Substitutions in a minibinder designed against RsfS

The target was the ribosomal silencing factor RsfS from Planctomycetota.

Target sequence: MEYSAHDFAIKAAQIASELNCTDLVVLDLAGRSPATDFFVIGTGTSDRQMRTIADDIAEAGRKMGFGLFGRAGYEQGRWILLDFVTVVVHLFDSEYRQYYDLELLWGDAKKVDWEK

Starting binder sequence: SAREIRREFLEALEGLMERFEREFERRERMSEEEWREIQREVARSMRDIFRGLVEELREEEEEERRRR

A model of the two together, with the target as the first chain:
């Protein structure tokens, strides 16, 4: 069975939501950049929670055919980036999310309804 | 290769994240204007890193097409 990057981006958001991540946004960048097709952005409550979310998303990715190319910020647990190539996940703690300029990432990209 | 280009991109982003973390820890000792300038610098750097990735991937696709 083959999953799309769209399917995986939605799954990543659902995993984060199930573990109490908030302010979740999925951005569709397909056709606007060769670098990636989707961003998934969320706010976590602690470094442990965010590391758990990151681990669970990476495991789901492995099962769905989306290997983790690399990650950054995992040990610090305040801004964690997971690069799956066609999907990039950003997890911020609440303090970092408060000061991060999300308009850098959201330009005119369409938001995906991930709760369906 | 495209893999090497993407690895360089991730390393650049990690560096930017570390810079932001250092500045964030010092933010209470900054004026509001100084902190906003840091935020603008991080945003600009993010856009530049992303733009560079796009340009390098485009160039790599051209080179790969030429090799065979």
């Amino acid at each position: 069975m083959e999953y799309s990057a769209h399917d995986f981006a939605i799954k990543a958001a659902q995993i984060a939501s199930e573990l109490n991540c908030t302010d979740l946004v999925v951005l569709d960048l397909a056709g606007r950049s060769p670098a990636t097709d989707f961003f998934v952005i969320g706010t976590g409550t602690s470094d442990r929670q965010m590391r758990t979310i990151a681990d669970d998303i990476a495991e789901a990715g492995r099962k769905m055919g989306f290997g983790l190319f690399g990650r950054a910020g995992y040990e610090q647990g305040r801004w964690i980036l997971l690069d799956f190539v066609t999907v990039v996940v950003h997890l911020f703690d609440s303090e970092y999310r408060q000061y991060y300029d999300l308009e850098l990432l959201w330009g005119d990209a369409k938001k995906v309804d991930w709760e369906k | 290769s495209a893999r090497e280009i993407r690895r360089e991109f991730l390393e650049a982003l990690e560096g930017l994240m570390e810079r932001f973390e250092r500045e964030f820890e010092r933010r209470e000792r900054m004026s509001e204007e100084e902190w906003r300038e840091i935020q603008r610098e991080v945003a600009r750097s993010m856009r530049d890193i992303f733009r560079g990735l796009v340009e390098e991937l485009r160039e790599e696709e051209e080179e790969e097409r030429r090799r065979r």

All structures and binding outcomes here were predicted from models of the binder with its target, and none was measured.

Step 1 was L13M, in the binder's first helix, and the predicted effect was positive. The leucine had only grazed the target's L81, whereas methionine packed against both L81 and W79, probably because its longer, flexible side chain could reach across these hydrophobic strand residues. Binder E14 also gained a hydrogen bond to the backbone of target G73, although binder R6 and F20 each lost a contact. This variant became the parent sequence, the best design so far and the basis for the next comparison.

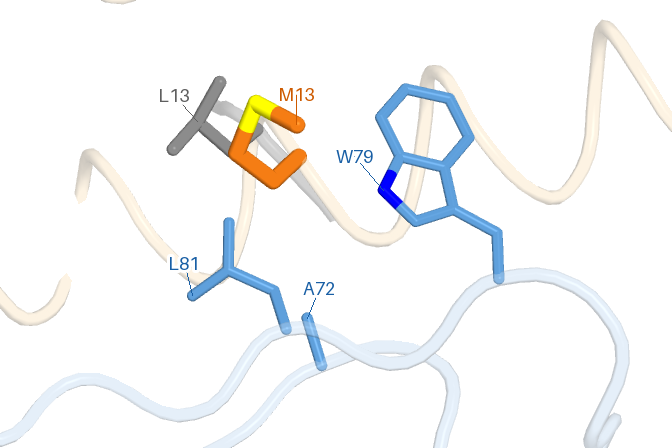
L13M beside target A72, W79 and L81, with the old side chain in gray, the new one in orange and target residues in blue. The close-ups each come from a single predicted structure, whose polar contacts are dashed; the text counts only contacts that most of the models share.

Step 2, M46V in the second helix, was predicted to be tolerated, with no real gain. Methionine had lain against target W79, Y100 and L102, and the shorter valine kept only W79. The lost packing did not explain the unchanged result, and M46 stayed.

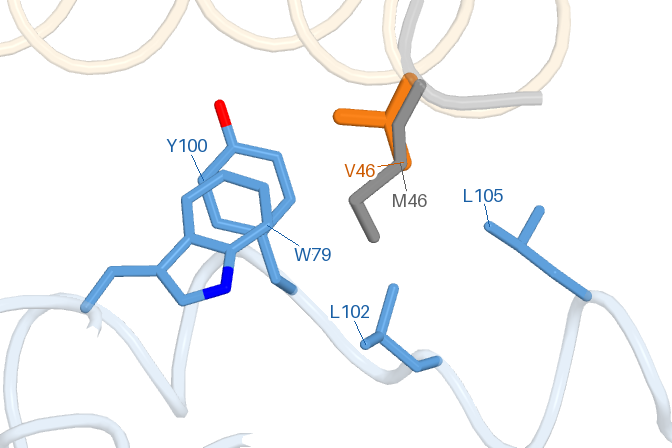
M46V with target W79, Y100, L102 and L105.

Step 3 tried M13R, which was predicted to impair binding severely. The models no longer settled on a reliable placement of the binder, so no new contacts could be read. Arginine presumably forced a charge into the nonpolar spot that methionine had filled against target W79 and L81. M13 was retained.

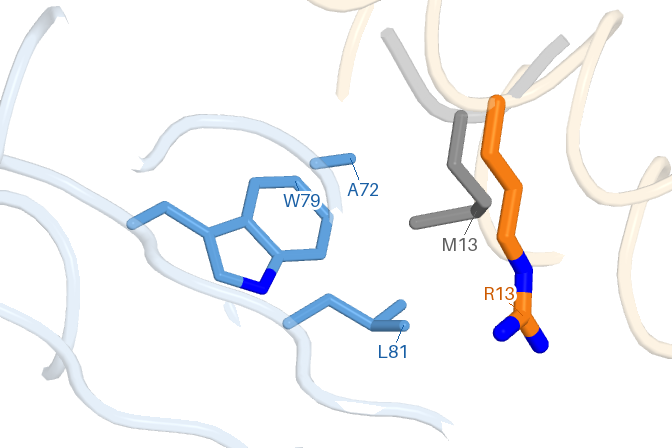
M13R near target A72, W79 and L81.

In step 4, F24H and A43Q together were predicted to improve binding. F24 had packed against E95, Y96 and Y99 on a target helix. Histidine kept only the E95 packing but added a hydrogen bond to that residue, which phenylalanine's side chain cannot make. On the second helix, A43 had made no consistent contact, while glutamine reached target Y99, resting against it and hydrogen bonding to its backbone. Binder F9 and L57 also picked up target L81 and P34, respectively. Polar groups seemed to suit this area, though the credit could not be divided. Both substitutions entered the parent sequence.

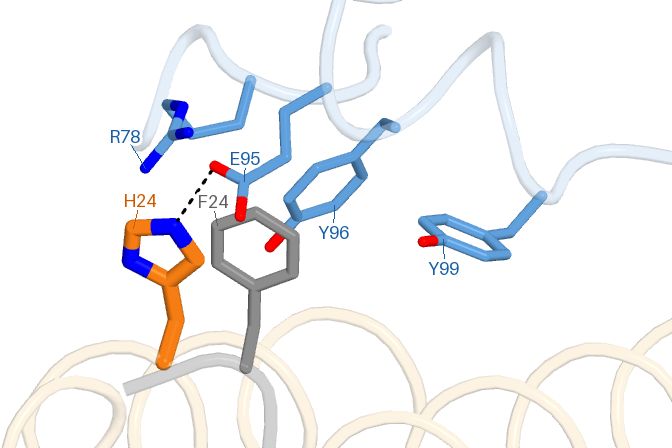
F24H with target R78, E95, Y96 and Y99.

For step 5, M46L, the predicted effect was neutral. Leucine held on to target W79 and exchanged Y100 for L102. Elsewhere, binder H24 gained packing on target Y96 and binder F9 lost target L81. This looked like an even trade of hydrophobic contacts, and the parent sequence was unchanged.

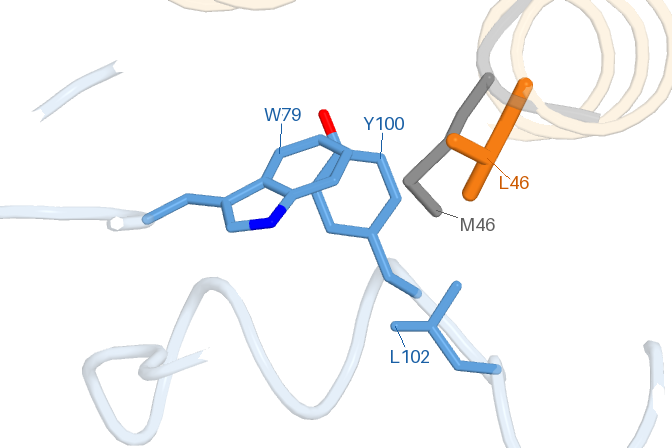
M46L among target W79, Y100 and L102.

Step 6, R6V, was predicted to be highly damaging. This arginine, near the start of the first helix, had formed a salt bridge with target D83, hydrogen bonded to the backbone of target A35 and packed against target F69, D83 and V85. With valine, no dependable binding arrangement emerged. A short nonpolar side chain could supply neither the charge nor the hydrogen bond, which was the likely cause. R6 stayed.

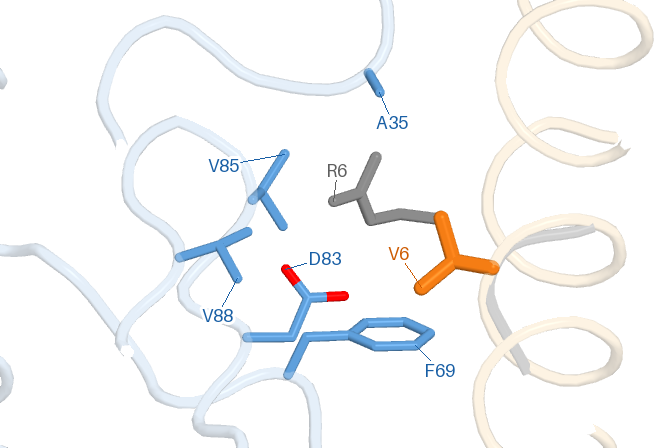
R6V, with the variant overlaid on the earlier design's pose, near target A35, F69, D83, V85 and V88.

In step 7, the F20W variant was predicted to bind more weakly. Phenylalanine, in the first helix, had packed against target Y96. Tryptophan kept that contact, added a hydrogen bond to Y96 and reached target Y99, so the contacts alone did not account for the decline. The larger ring may have been awkward to fit between the proteins, and it was not adopted.

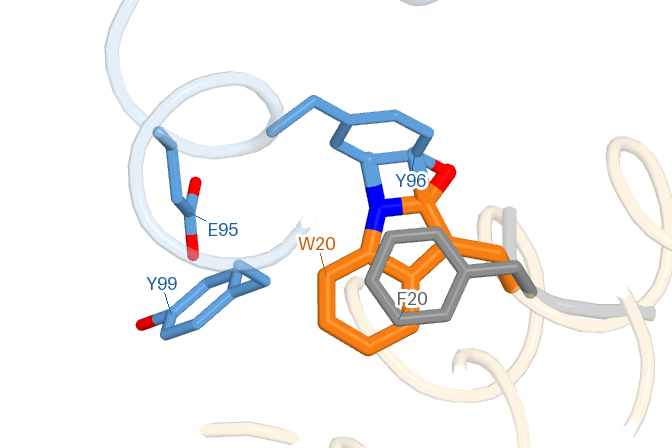
F20W beside target E95, Y96 and Y99.

Step 8 combined E21D and V42L and was predicted to be advantageous. E21 had only brushed target Q76, R78 and Y96, while the shorter aspartate packed against Q76 and hydrogen bonded to Y96. V42 had had no regular partner, but leucine extended to the ring of target Y100. Binder F20 also regained target W79, and binder H24 packed against target Y96 and Y99. Either substitution could have helped the binder settle against this tyrosine-rich helix, and both were carried forward.

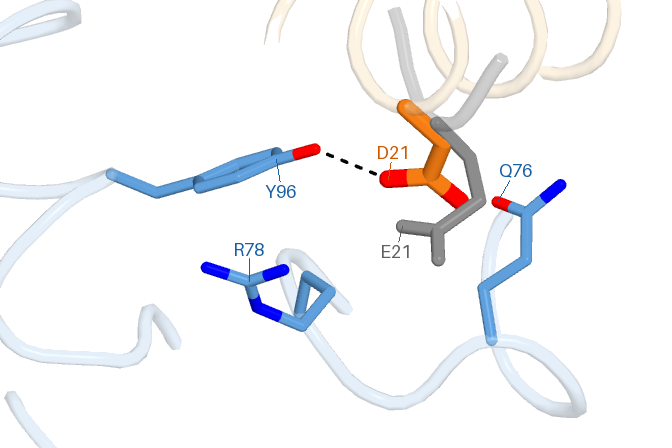
E21D with target Q76, R78 and Y96.

Step 9 paired M46L with F50Y, and the variant was predicted to bind more tightly. Leucine kept methionine's contacts with target W79 and L102 and added L105. F50, one turn along the second helix, had packed against target L102 and W106. Tyrosine lay against target F39, H90 and W106 and hydrogen bonded to H90. Since M46L alone had been neutral, the tyrosine hydroxyl was a plausible source of the gain, but F50Y was never tried alone and the parent sequence had changed since step 5. Both substitutions were kept.

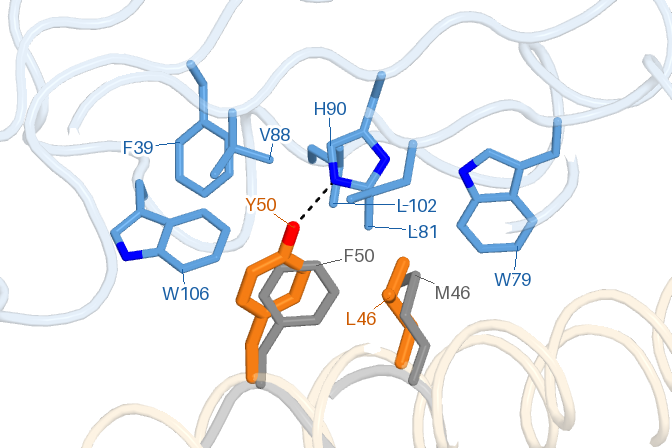
F50Y and M46L with target F39, W79, L81, H90, L102 and W106.

Step 10, M17I with W35F, was predicted to leave binding about the same. Isoleucine preserved methionine's packing on target A72 and W79 and also touched G73. At binder position 35, phenylalanine rested against target Y99 as tryptophan had. Each replacement apparently offered enough of the same nonpolar surface, and neither was carried forward.

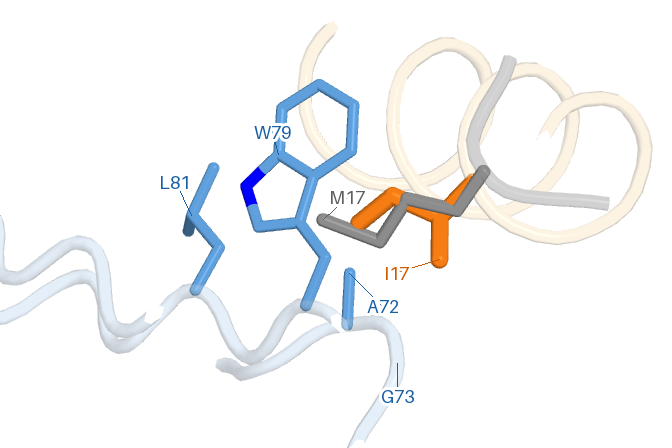
M17I near target A72, G73, W79 and L81.

Step 11 introduced F20L and L42P, and the predicted effect was negative. L20 touched the same target residues as F20, namely W79, Y96 and Y100, and P42 still met Y100. Binder H24 and Q39 even gained hydrogen bonds to target Y100, so the contacts gave no clear reason for the loss. Proline lacks the backbone NH needed for helical hydrogen bonding and may have strained the second helix, though F20L could not be cleared. The pair was dropped.

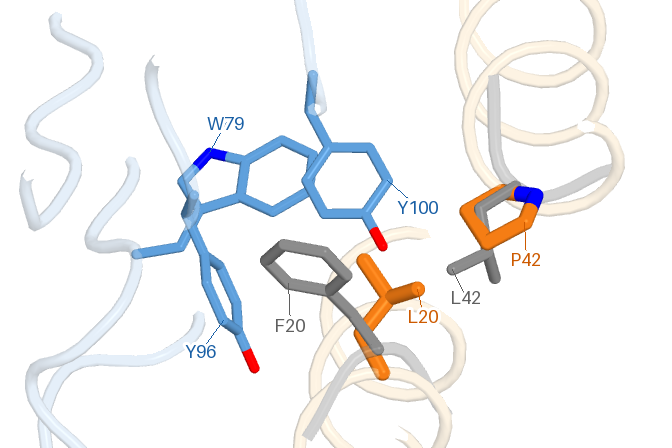
F20L and L42P with target W79, Y96 and Y100.

In step 12, R6N was predicted to weaken binding sharply. Asparagine still touched target F69 but lost arginine's salt bridge to D83, its hydrogen bond to the A35 backbone and its packing on V85. Binder F9, E14 and L53 also lost contacts. Taken with R6V, this suggested that the site needed arginine's reach and positive charge, and that polarity alone was insufficient. R6 was again retained.

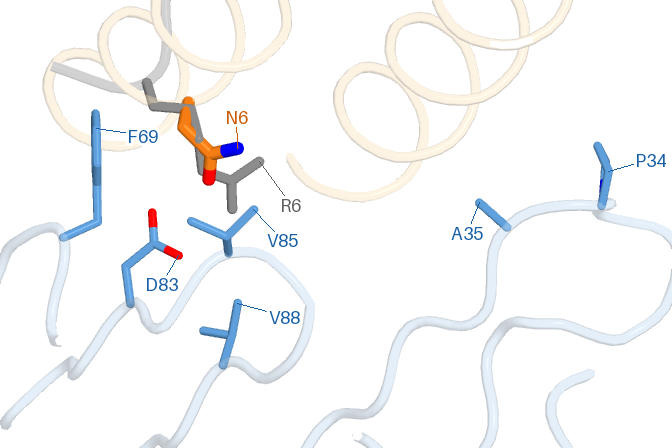
R6N near target P34, A35, F69, D83, V85 and V88.

Step 13 made R3T and L42M, which were predicted to be tolerated without improving binding. Threonine packed against target F69 as arginine had, and methionine took over leucine's contact with target Y100. Binder Q39 gained packing and a hydrogen bond with that same tyrosine. Unlike R6, the arginine at position 3 had made no salt bridge to the target, which may explain why it was replaceable. The parent sequence remained as it was.

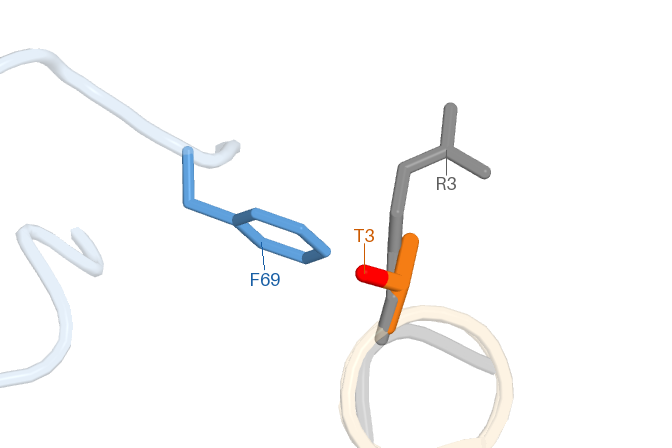
R3T beside target F69.

Step 14, the reversion D21E, had essentially no predicted effect. Aspartate's hydrogen bond to target Y96 disappeared, and glutamate made only glancing contact with target Q76 and Y96. That bond therefore seemed to matter little here, hinting that V42L had contributed more in step 8. D21 stayed.

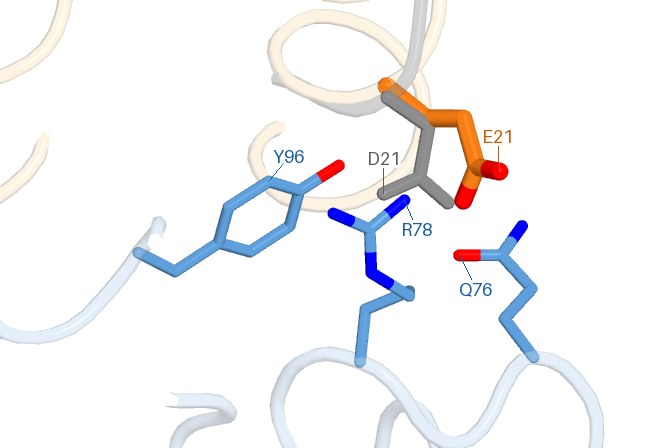
D21E with target Q76, R78 and Y96.

Step 15 combined L46M with Y50R and was predicted to impair binding greatly. Methionine kept target W79 but lost leucine's contacts with L102 and L105. Arginine gave up tyrosine's packing on target F39, H90 and W106 and its hydrogen bond to H90, scarcely reaching L105 instead. Binder L42 and R47 lost contacts too. As methionine had served at position 46 in earlier designs, the likelier cause was a charged side chain replacing a ring in a largely aromatic site. Neither substitution was kept.

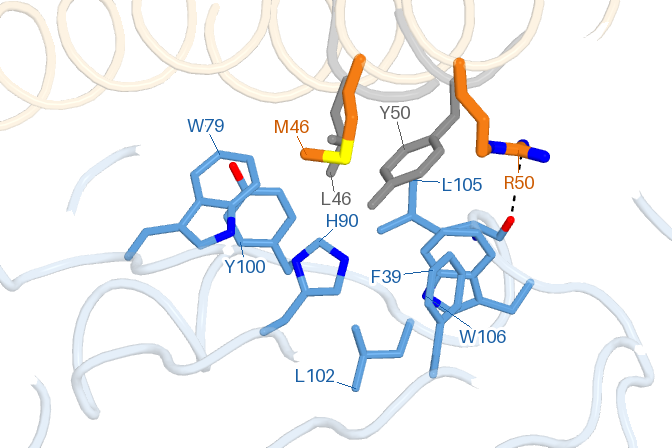
Y50R and L46M with target F39, W79, H90, L102, L105 and W106.

Step 16, F20V, was predicted to improve binding. Valine gave up phenylalanine's contact with target W79 but kept Y96 and Y100. Nearby, binder H24 gained a hydrogen bond to target Y100 and binder R27 a salt bridge to target E95, while farther away binder R7 packed against target F69. A smaller side chain may have let its neighbors approach the target helix more closely. That would fit the decline with tryptophan, while the leucine result had been clouded by the accompanying proline. V20 was adopted.

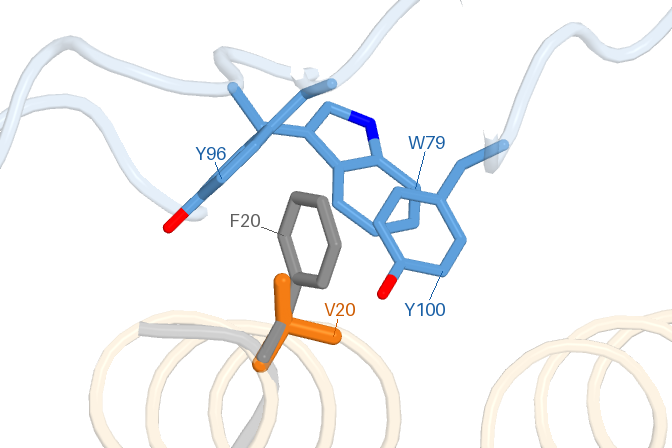
F20V among target W79, Y96 and Y100.

The step 16 variant was the best design overall, carrying L13M, F20V, E21D, F24H, V42L, A43Q, M46L and F50Y. It was predicted to bind far more tightly than the starting design, with a confidently modeled interface.

Final binder sequence: SAREIRREFLEAMEGLMERVDREHERRERMSEEEWREIQRELQRSLRDIYRGLVEELREEEEEERRRR

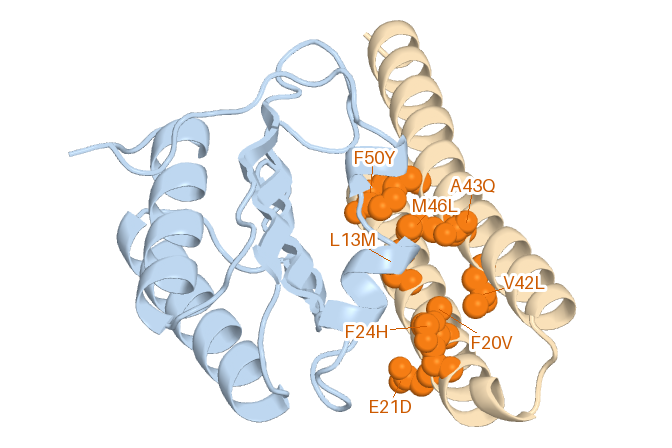
The whole final complex, with the target in pale blue, the binder in pale orange and side chains that differ from the start as orange spheres.

Along the binder's first helix, the predictions favored arginine at position 6, where it could reach target D83 and the A35 backbone. They favored hydrophobic side chains against the target's strands, with methionine at 13 across W79 and L81, and methionine or isoleucine at 17 on A72 and W79. Facing the target helix that bears E95, Y96, Y99 and Y100, they favored a small nonpolar residue at binder position 20, with hydrogen-bonding side chains at 24 and 43 that were only tested together. Either acidic residue served at 21.

On the second helix, the predictions favored an aromatic ring at binder position 35 against target Y99, and leucine or methionine at 42 against target Y100. Position 46 accepted several aliphatic side chains on target W79, and the best designs paired leucine there with tyrosine at 50, which packed near target F39 and hydrogen bonded to target H90. The predictions argued against replacing R6 with a short side chain, putting arginine at 13 or enlarging position 20, and, less directly, against arginine at 50 and proline at 42.